Side-chain replacements in a nanobody against a Caldivirga SIS domain protein

A tyrosine on one of the target's helices marks this site, with leucines and a methionine nearby and charged residues around them. The target is an SIS domain-containing protein from an unclassified Caldivirga, possibly just one domain of it. All structures and binding effects here were computed, and none was checked by experiment.

Target: MVGSVSTLSSCIDGMLNDKGMLMTLSKVAGEWASGGVSRFIFLGHGSSYPMALESALKFEETSYTAVQALNALEFRHGPVATVGERQAIVVLNQSDTMSGGVVKLFNELNDRARGSETRVLMVTNVNEVNGSGVVKVNCSTGFGEWDSLALVVPVYLLAYYYALSKGVDVERPRNLVRVVKEF

Starting nanobody: QVQLQESGGGLVQAGGSLRLSCAASGRLSDFFAAGWFRQAPGKEREFVAAVYLDDGSTYNADSVKGRFTISRDNAKNTVSLQMNSLKPEDTAVYYCAAASLGVFSARDYDYWGQGTQVTVSS

The predicted pose of the binder on its target:
Amino acid sequence: MVGSVSTLSSCIDGMLNDKGMLMTLSKVAGEWASGGVSRFIFLGHGSSYPMALESALKFEETSYTAVQALNALEFRHGPVATVGERQAIVVLNQSDTMSGGVVKLFNELNDRARGSETRVLMVTNVNEVNGSGVVKVNCSTGFGEWDSLALVVPVYLLAYYYALSKGVDVERPRNLVRVVKEF
Amino acid sequence: QVQLQESGGGLVQAGGSLRLSCAASGRLSDFFAAGWFRQAPGKEREFVAAVYLDDGSTYNADSVKGRFTISRDNAKNTVSLQMNSLKPEDTAVYYCAAASLGVFSARDYDYWGQGTQVTVSS
């Protein structure tokens, strides 16, 4: 556990200073703000589902938007019907036995959203997943629960940039202590 | 490190155009973004537009969207702001700035020019 906290600290610090990731997230946030995104849907499975709930709360706190968090593997009961609307869907996908199903969902959402007002983004540590709309977390603690915490960091950065793009005065996520205290 | 110098400000009639230019003494491509801010008397510095220095993609504040265009020239190490359809509300000192990790907030910009006055008469 102690070694896991140190590795997680290095992973988070790396992401908070990853110019490429920050540029990608800043551009996504700017496009969503300019495109009039009016609600956010966060999808997660397993230990990433609590992270989807936390992501929704963070966006609600900073942006005054309608937010939902849903279990990714139960998608047939809701969010599929809203694809096409002016919204953003963020999928958190950790490497586990169910990650293949989450990738299939992401691809389906992307296909349905093509040419529409719905934006789809995946945050994932699954090595095989690549392409437009994918934010990769390339570090791992070796422990699934801690790896789920690492997946939320790009979402916190996205919330930060989105709030700033809307003119909301928010503090930059700057260090591990703040991120760890949130969990 | 970079030093930034704005030029191209002046007096213009409403509906007119101006082009601001920002010359840099250091390599701008080392930065996250370059941007333009403006400050009217008695107001806070306001974000106008930014260009990402990796690929040249841009972001404009809503108040100037469709009227102002930011661009960069890596070879000349410059950033420009083409301002069309100017309104009296656009009257301000315009500042060029460079940022290491942010785009939208003045507090994220590390280096600033001296400013150039733009005055739009009605």

Numbering is sequential along each chain and follows no antibody scheme. Every replacement was made in the nanobody, and each mutant was built from and compared with the working design, the best one up to that point.

The first mutant combined V103N, F104N and R107K in CDR3. Val103 had grazed target Ser26, Phe104 had packed against target Ser26, Tyr161, Leu164 and Ser165, and Arg107 had formed a salt bridge with target Asp169. Predicted binding was greatly reduced, with no reliable pose. Lysine kept the charge, so the loss of the phenyl ring seemed the likelier cause.

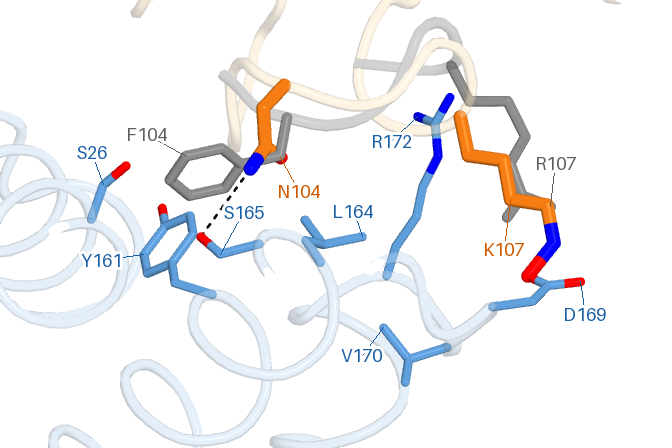
F104N and R107K near target Tyr161, Leu164 and Asp169, with old side chains gray, new ones orange and target residues blue. Here and below, any dashes link polar atoms that lie close in one sampled model; the text counts only contacts that most of the models share.

Next came F32S, L101Y and R107K. Phe32 in CDR1 had rested on target Leu22, Met23 and Ser26, while Leu101 in CDR3 had made a backbone hydrogen bond to target Tyr161. The modelled interface deteriorated sharply and the placement became uncertain. Serine probably left the greasy patch uncovered.

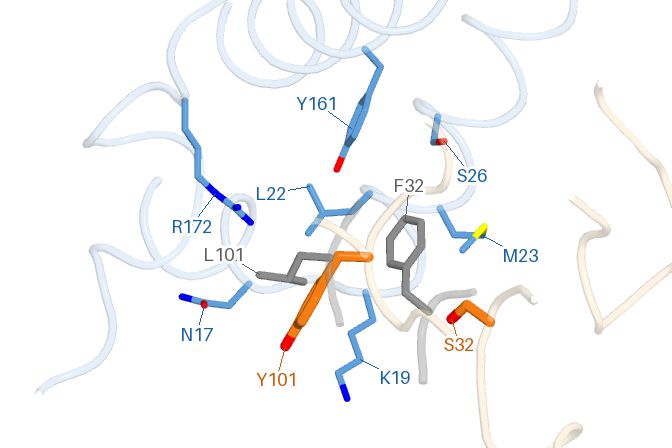
L101Y and F32S near target Leu22, Met23 and Tyr161.

F32Y with Y52F added a hydroxyl to the ring on target Leu22 and Met23 and removed one from Tyr52 in CDR2, which had hydrogen-bonded to target Ser26 and packed against it and Lys27. The calculation strongly disfavored the pair and gave no dependable pose. A buried hydroxyl, a lost hydrogen bond or both could have been responsible.

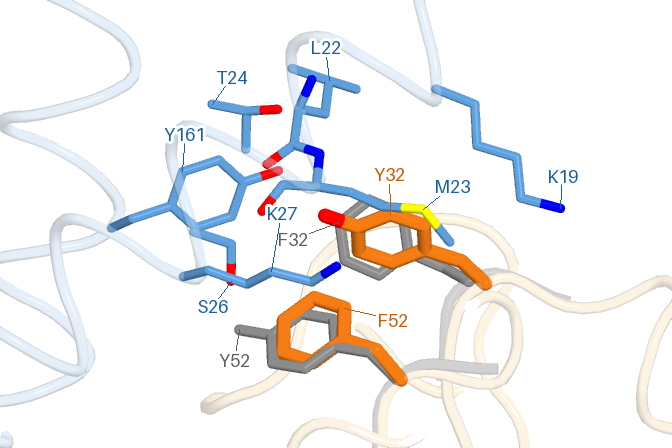
F32Y and Y52F laid onto the earlier pose, near target Met23, Ser26 and Lys27.

F32N and L101R replaced the same CDR1 ring and the leucine whose backbone bonded to target Tyr161. Predicted binding fell steeply, and no clear arrangement emerged. Asparagine was a poor match for hydrophobic partners, and arginine may have been repelled by target Arg172.

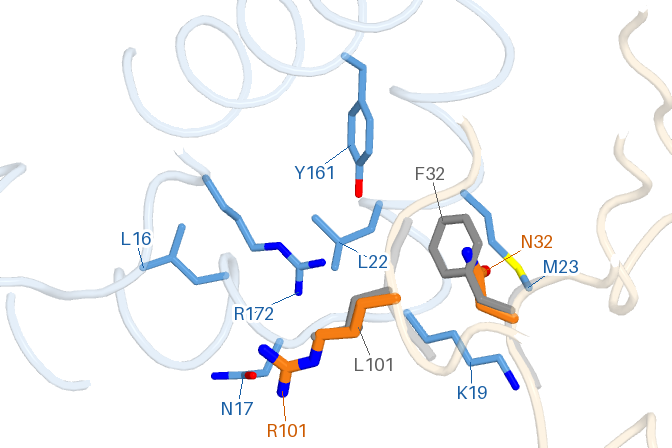
L101R and F32N laid onto the earlier pose, near target Leu22, Tyr161 and Arg172.

Y52F with F104M altered the hydrogen bond donor to target Ser26 and the ring against target Tyr161 and Leu164. This mutant was heavily disfavored by the calculation and could not be placed with confidence. Methionine, though hydrophobic, may not have substituted for a flat, rigid ring.

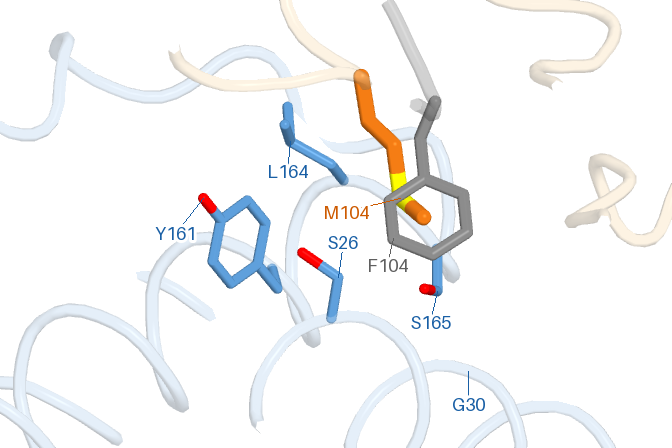
F104M near target Ser26, Tyr161 and Leu164.

F32L, Y52F and D55S changed both rings touching target Ser26 from CDR1 and CDR2, plus the CDR2 aspartate paired with target Lys27. The modelled interface became much worse and its geometry unreliable. Position 32 stayed hydrophobic, but groups supplying a hydrogen bond and a salt bridge were gone, which may have sufficed.

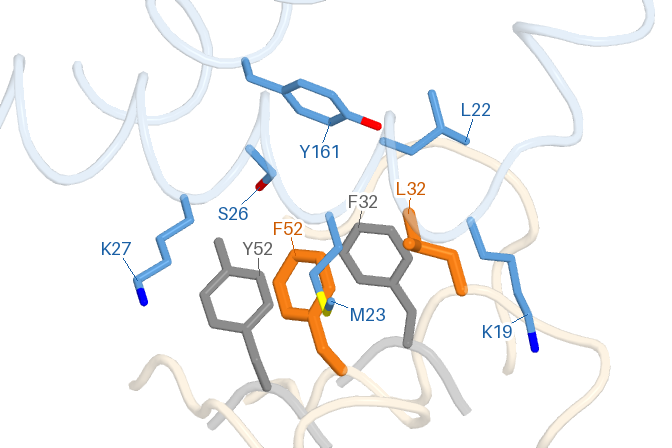
F32L and Y52F near target Leu22, Met23, Ser26 and Lys27.

V103T and F104H replaced the valine skimming target Ser26 and the ring lying on target Tyr161 and Leu164. A large drop in predicted binding followed, without a trustworthy pose. Histidine was perhaps too small and polar for that surface.

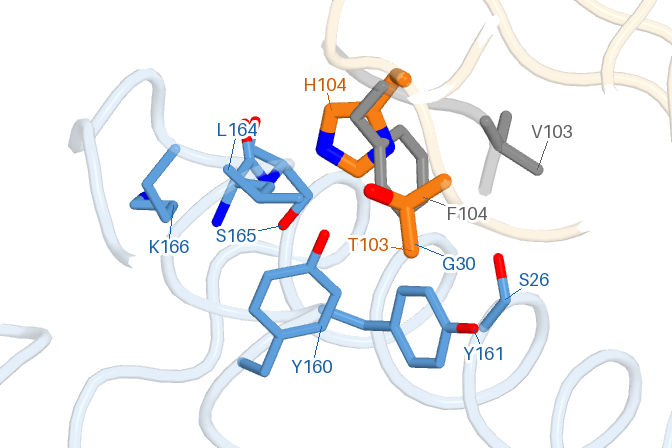
F104H and V103T laid onto the earlier pose, near target Ser26, Tyr161 and Leu164.

S29R, F32S and Y52T involved a CDR1 serine that had brushed target Lys19 and the two rings covering target Leu22, Met23, Ser26 and Lys27. The calculation disfavored this mutant by a wide margin and left its position unresolved. Two short side chains presumably could not cover that much helix.

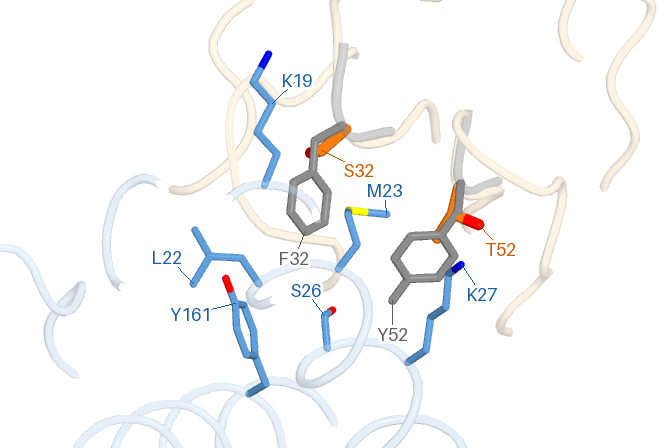
F32S and Y52T near target Leu22, Met23, Ser26 and Lys27.

Another mutant carried Y52W, S57W and D108E. Tyr52 had bonded to target Ser26, Ser57 in CDR2 had only just reached target Lys27, and Asp108 in CDR3 had paired with target Arg172. The modelled interface improved, and all three replacements entered the working design.

Trp52 kept the hydrogen bond and packing while also reaching target Met23, and Trp57 lay against target Lys27, Gly30 and Glu31. The longer Glu108 retained the salt bridge and added packing and a hydrogen bond with target Tyr160. Broader coverage with the polar contacts preserved probably explained the gain, though no single replacement could be credited.

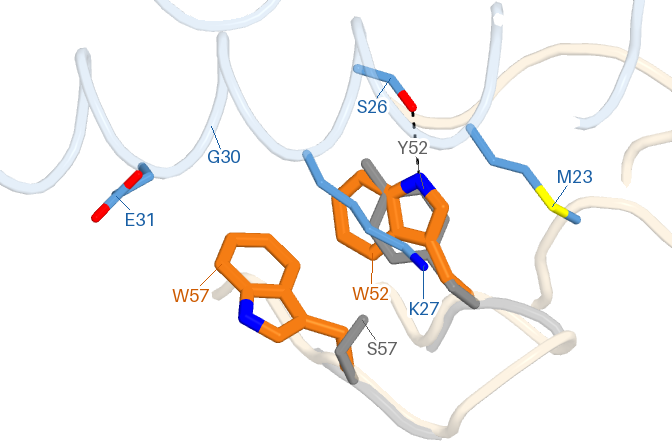
Y52W and S57W near target Met23, Ser26, Lys27, Gly30 and Glu31.

Y59R, L101I and E108Y followed. Tyr59 in CDR2 had packed on target Gly30 and bonded to the backbone of target Ser165. Leu101 now touched target Leu22, with backbone bonds to target Tyr161 and Arg172, and Glu108 held target Tyr160 and Arg172. Predicted binding was much reduced, with no convincing pose. Losing the ring that linked two target helices may have compounded the loss of the acid.

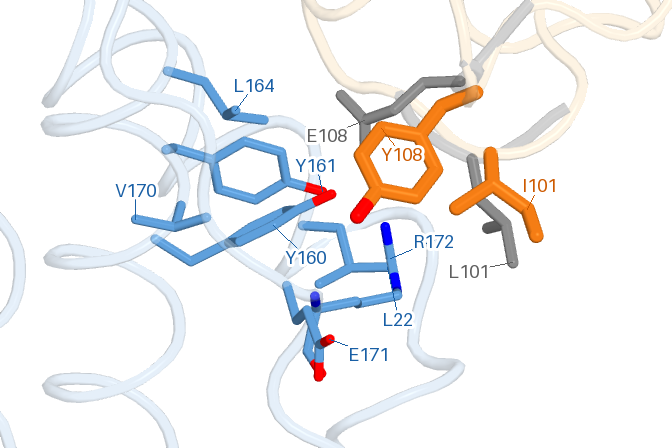
E108Y and L101I laid onto the earlier pose, near target Leu22, Tyr160 and Arg172.

F32Y, L101V and E108Q changed the ring now on target Lys19, Leu22 and Met23, the leucine also touching Leu22, and the acid paired with target Arg172. The modelled interface deteriorated badly and lost its definition. An added hydroxyl, a branch near the bonded backbone and a missing charge were all plausible causes.

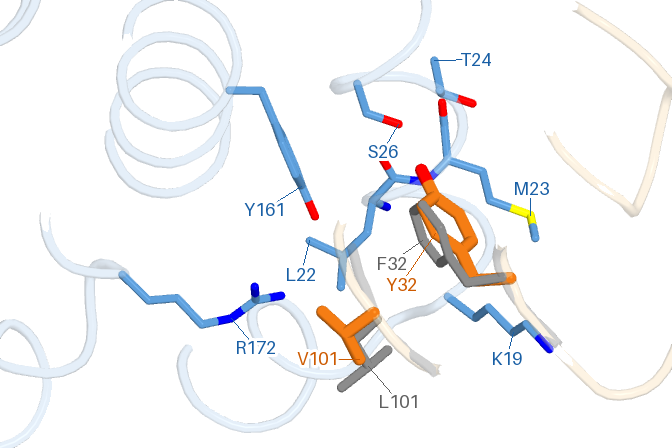
F32Y and L101V laid onto the earlier pose, near target Leu22, Met23 and Tyr161.

W57S and L101G removed the indole lying on target Lys27, Gly30 and Glu31 and the side chain touching target Leu22. Predicted binding was improved, and this became the working design, retaining Trp52 and Glu108.

Gly101 kept both backbone hydrogen bonds, to target Tyr161 and Arg172, while the restored Ser57 hardly met target Lys27. Trp52 lost its contact with target Met23, and Glu108 lost its salt bridge. These contacts did not explain the gain, although glycine may have let CDR3 settle with less strain.

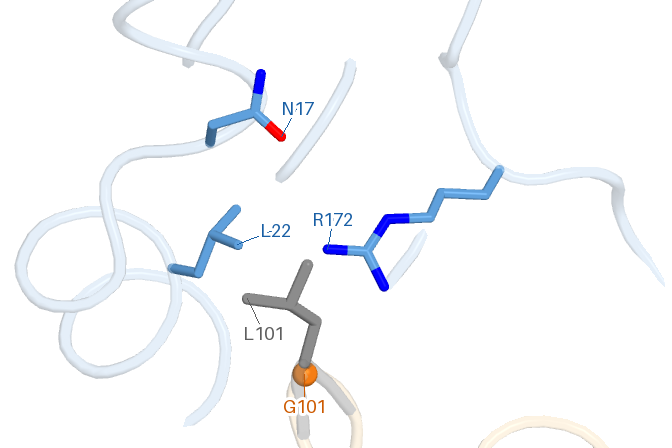
L101G near target Asn17, Leu22 and Arg172.

F32V, Y59N and E108R replaced the rings on target Leu22 and Gly30 and the glutamate now lying against target Tyr160 and Leu164. The calculation went strongly against them and found no secure placement. Both rings gave way to smaller groups, and the reversed charge near target Arg172 may have added repulsion.

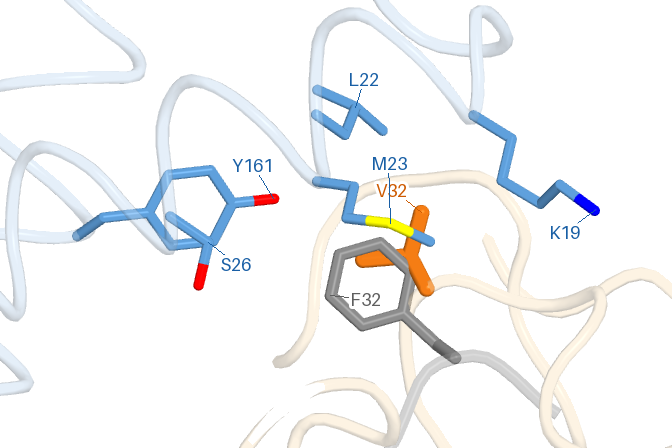
F32V near target Lys19, Leu22 and Met23.

F32I and F104W changed the ring on target Lys19, Leu22 and Met23 and the one on target Ser26, Gly30, Tyr161, Leu164 and Ser165. Predicted binding dropped severely, leaving the pose in doubt. Both positions remained hydrophobic, which suggested that shape mattered at one or both.

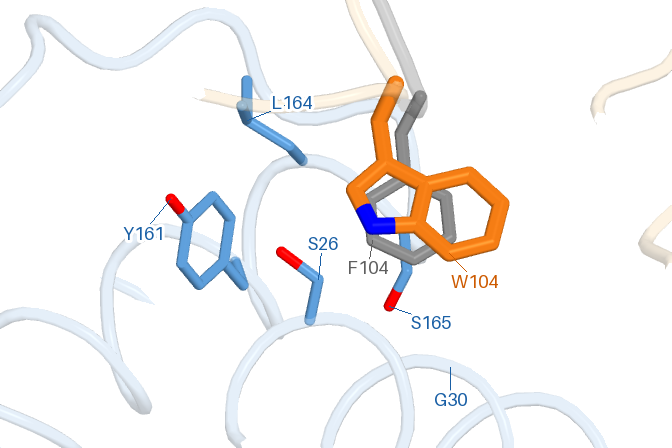
F104W near target Gly30, Tyr161 and Leu164.

F32E, D54V and G102R affected the ring on target Leu22, a CDR2 aspartate that had touched target Met23 and paired with Lys27, and a CDR3 glycine skirting target Tyr161. The modelled interface was far poorer and could not be reliably located. A charge on the hydrophobic patch, a deleted salt bridge and added bulk could each have contributed.

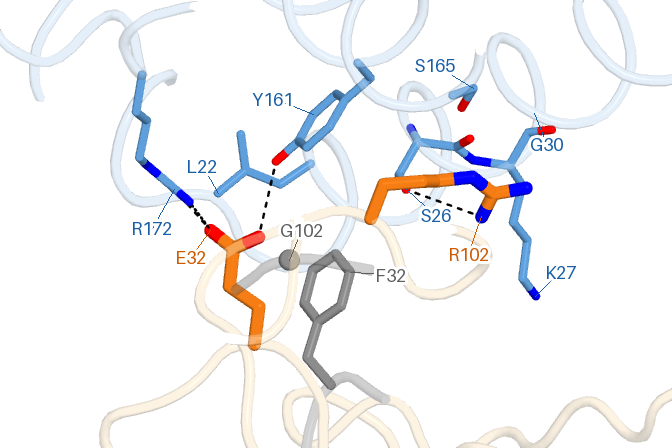
G102R and F32E near target Leu22, Ser26 and Tyr161.

F32L, D55F and G101S altered that CDR1 ring, the other aspartate paired with target Lys27, and the glycine bonded to target Tyr161 and Arg172. This combination was markedly disfavored by the calculation, with no credible pose. Phenylalanine could not supply the salt bridge, and leucine may have covered too little surface.

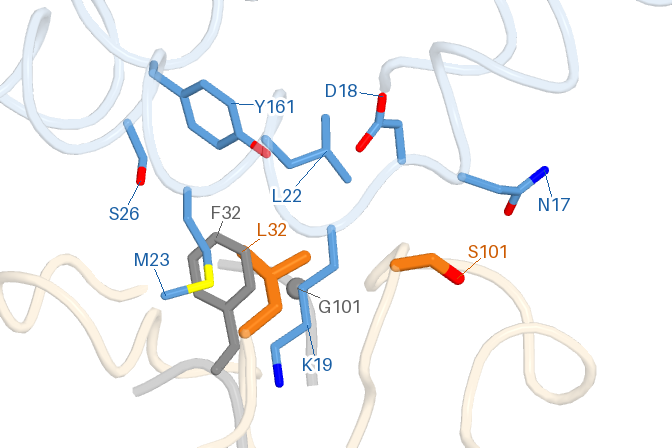
F32L and G101S near target Leu22, Met23 and Tyr161.

W52E, R107L and E108S replaced the indole on target Ser26 and Lys27, the arginine bonded to target Asp169 and the backbone of Val170, and the glutamate on target Tyr160 and Leu164. Predicted binding was drastically reduced and the orientation uncertain. Packing and polar anchors were probably lost on both sides of the site.

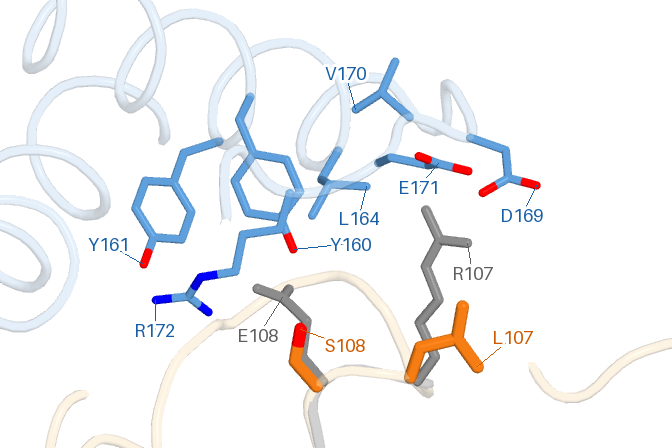
R107L and E108S laid onto the earlier pose, near target Tyr160, Asp169 and Val170.

The best design overall carried Y52W, L101G and D108E. Its modelled interface was confidently placed, and the calculation favored it greatly over the start.

Final nanobody: QVQLQESGGGLVQAGGSLRLSCAASGRLSDFFAAGWFRQAPGKEREFVAAVWLDDGSTYNADSVKGRFTISRDNAKNTVSLQMNSLKPEDTAVYYCAAASGGVFSAREYDYWGQGTQVTVSS

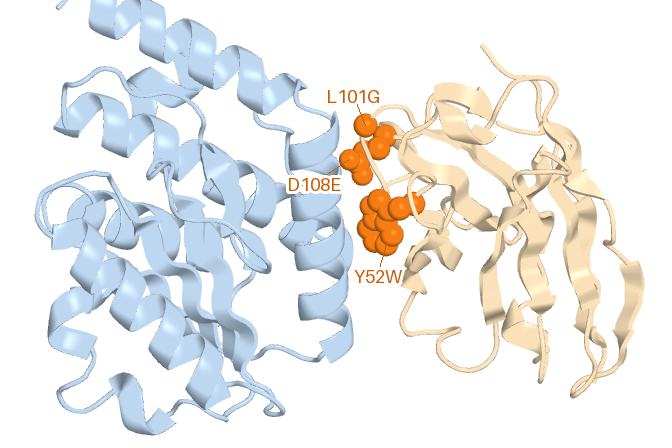
The final complex, with the target pale blue, the nanobody pale orange and the side chains differing from the start as orange spheres.

For this target, the predictions favored four aromatic residues on the binder: Phe32 over target Leu22 and Met23, Phe104 against target Tyr161 and Leu164, a ring able to hydrogen-bond to target Ser26 at position 52, and Tyr59 linking target Gly30 and Ser165. Around them, the preferred design kept Asp54 and Asp55 for target Lys27, Arg107 for target Asp169, and Glu108 for target Tyr160. Position 101 worked through its backbone and needed no side chain, and position 57 needed no bulk.

The predictions argued against shrinking those rings, making them more polar or even swapping in close relatives, with Y52W the exception. Every disfavored mutant altered at least one of them, but always alongside other replacements, so the importance of each position remained an inference.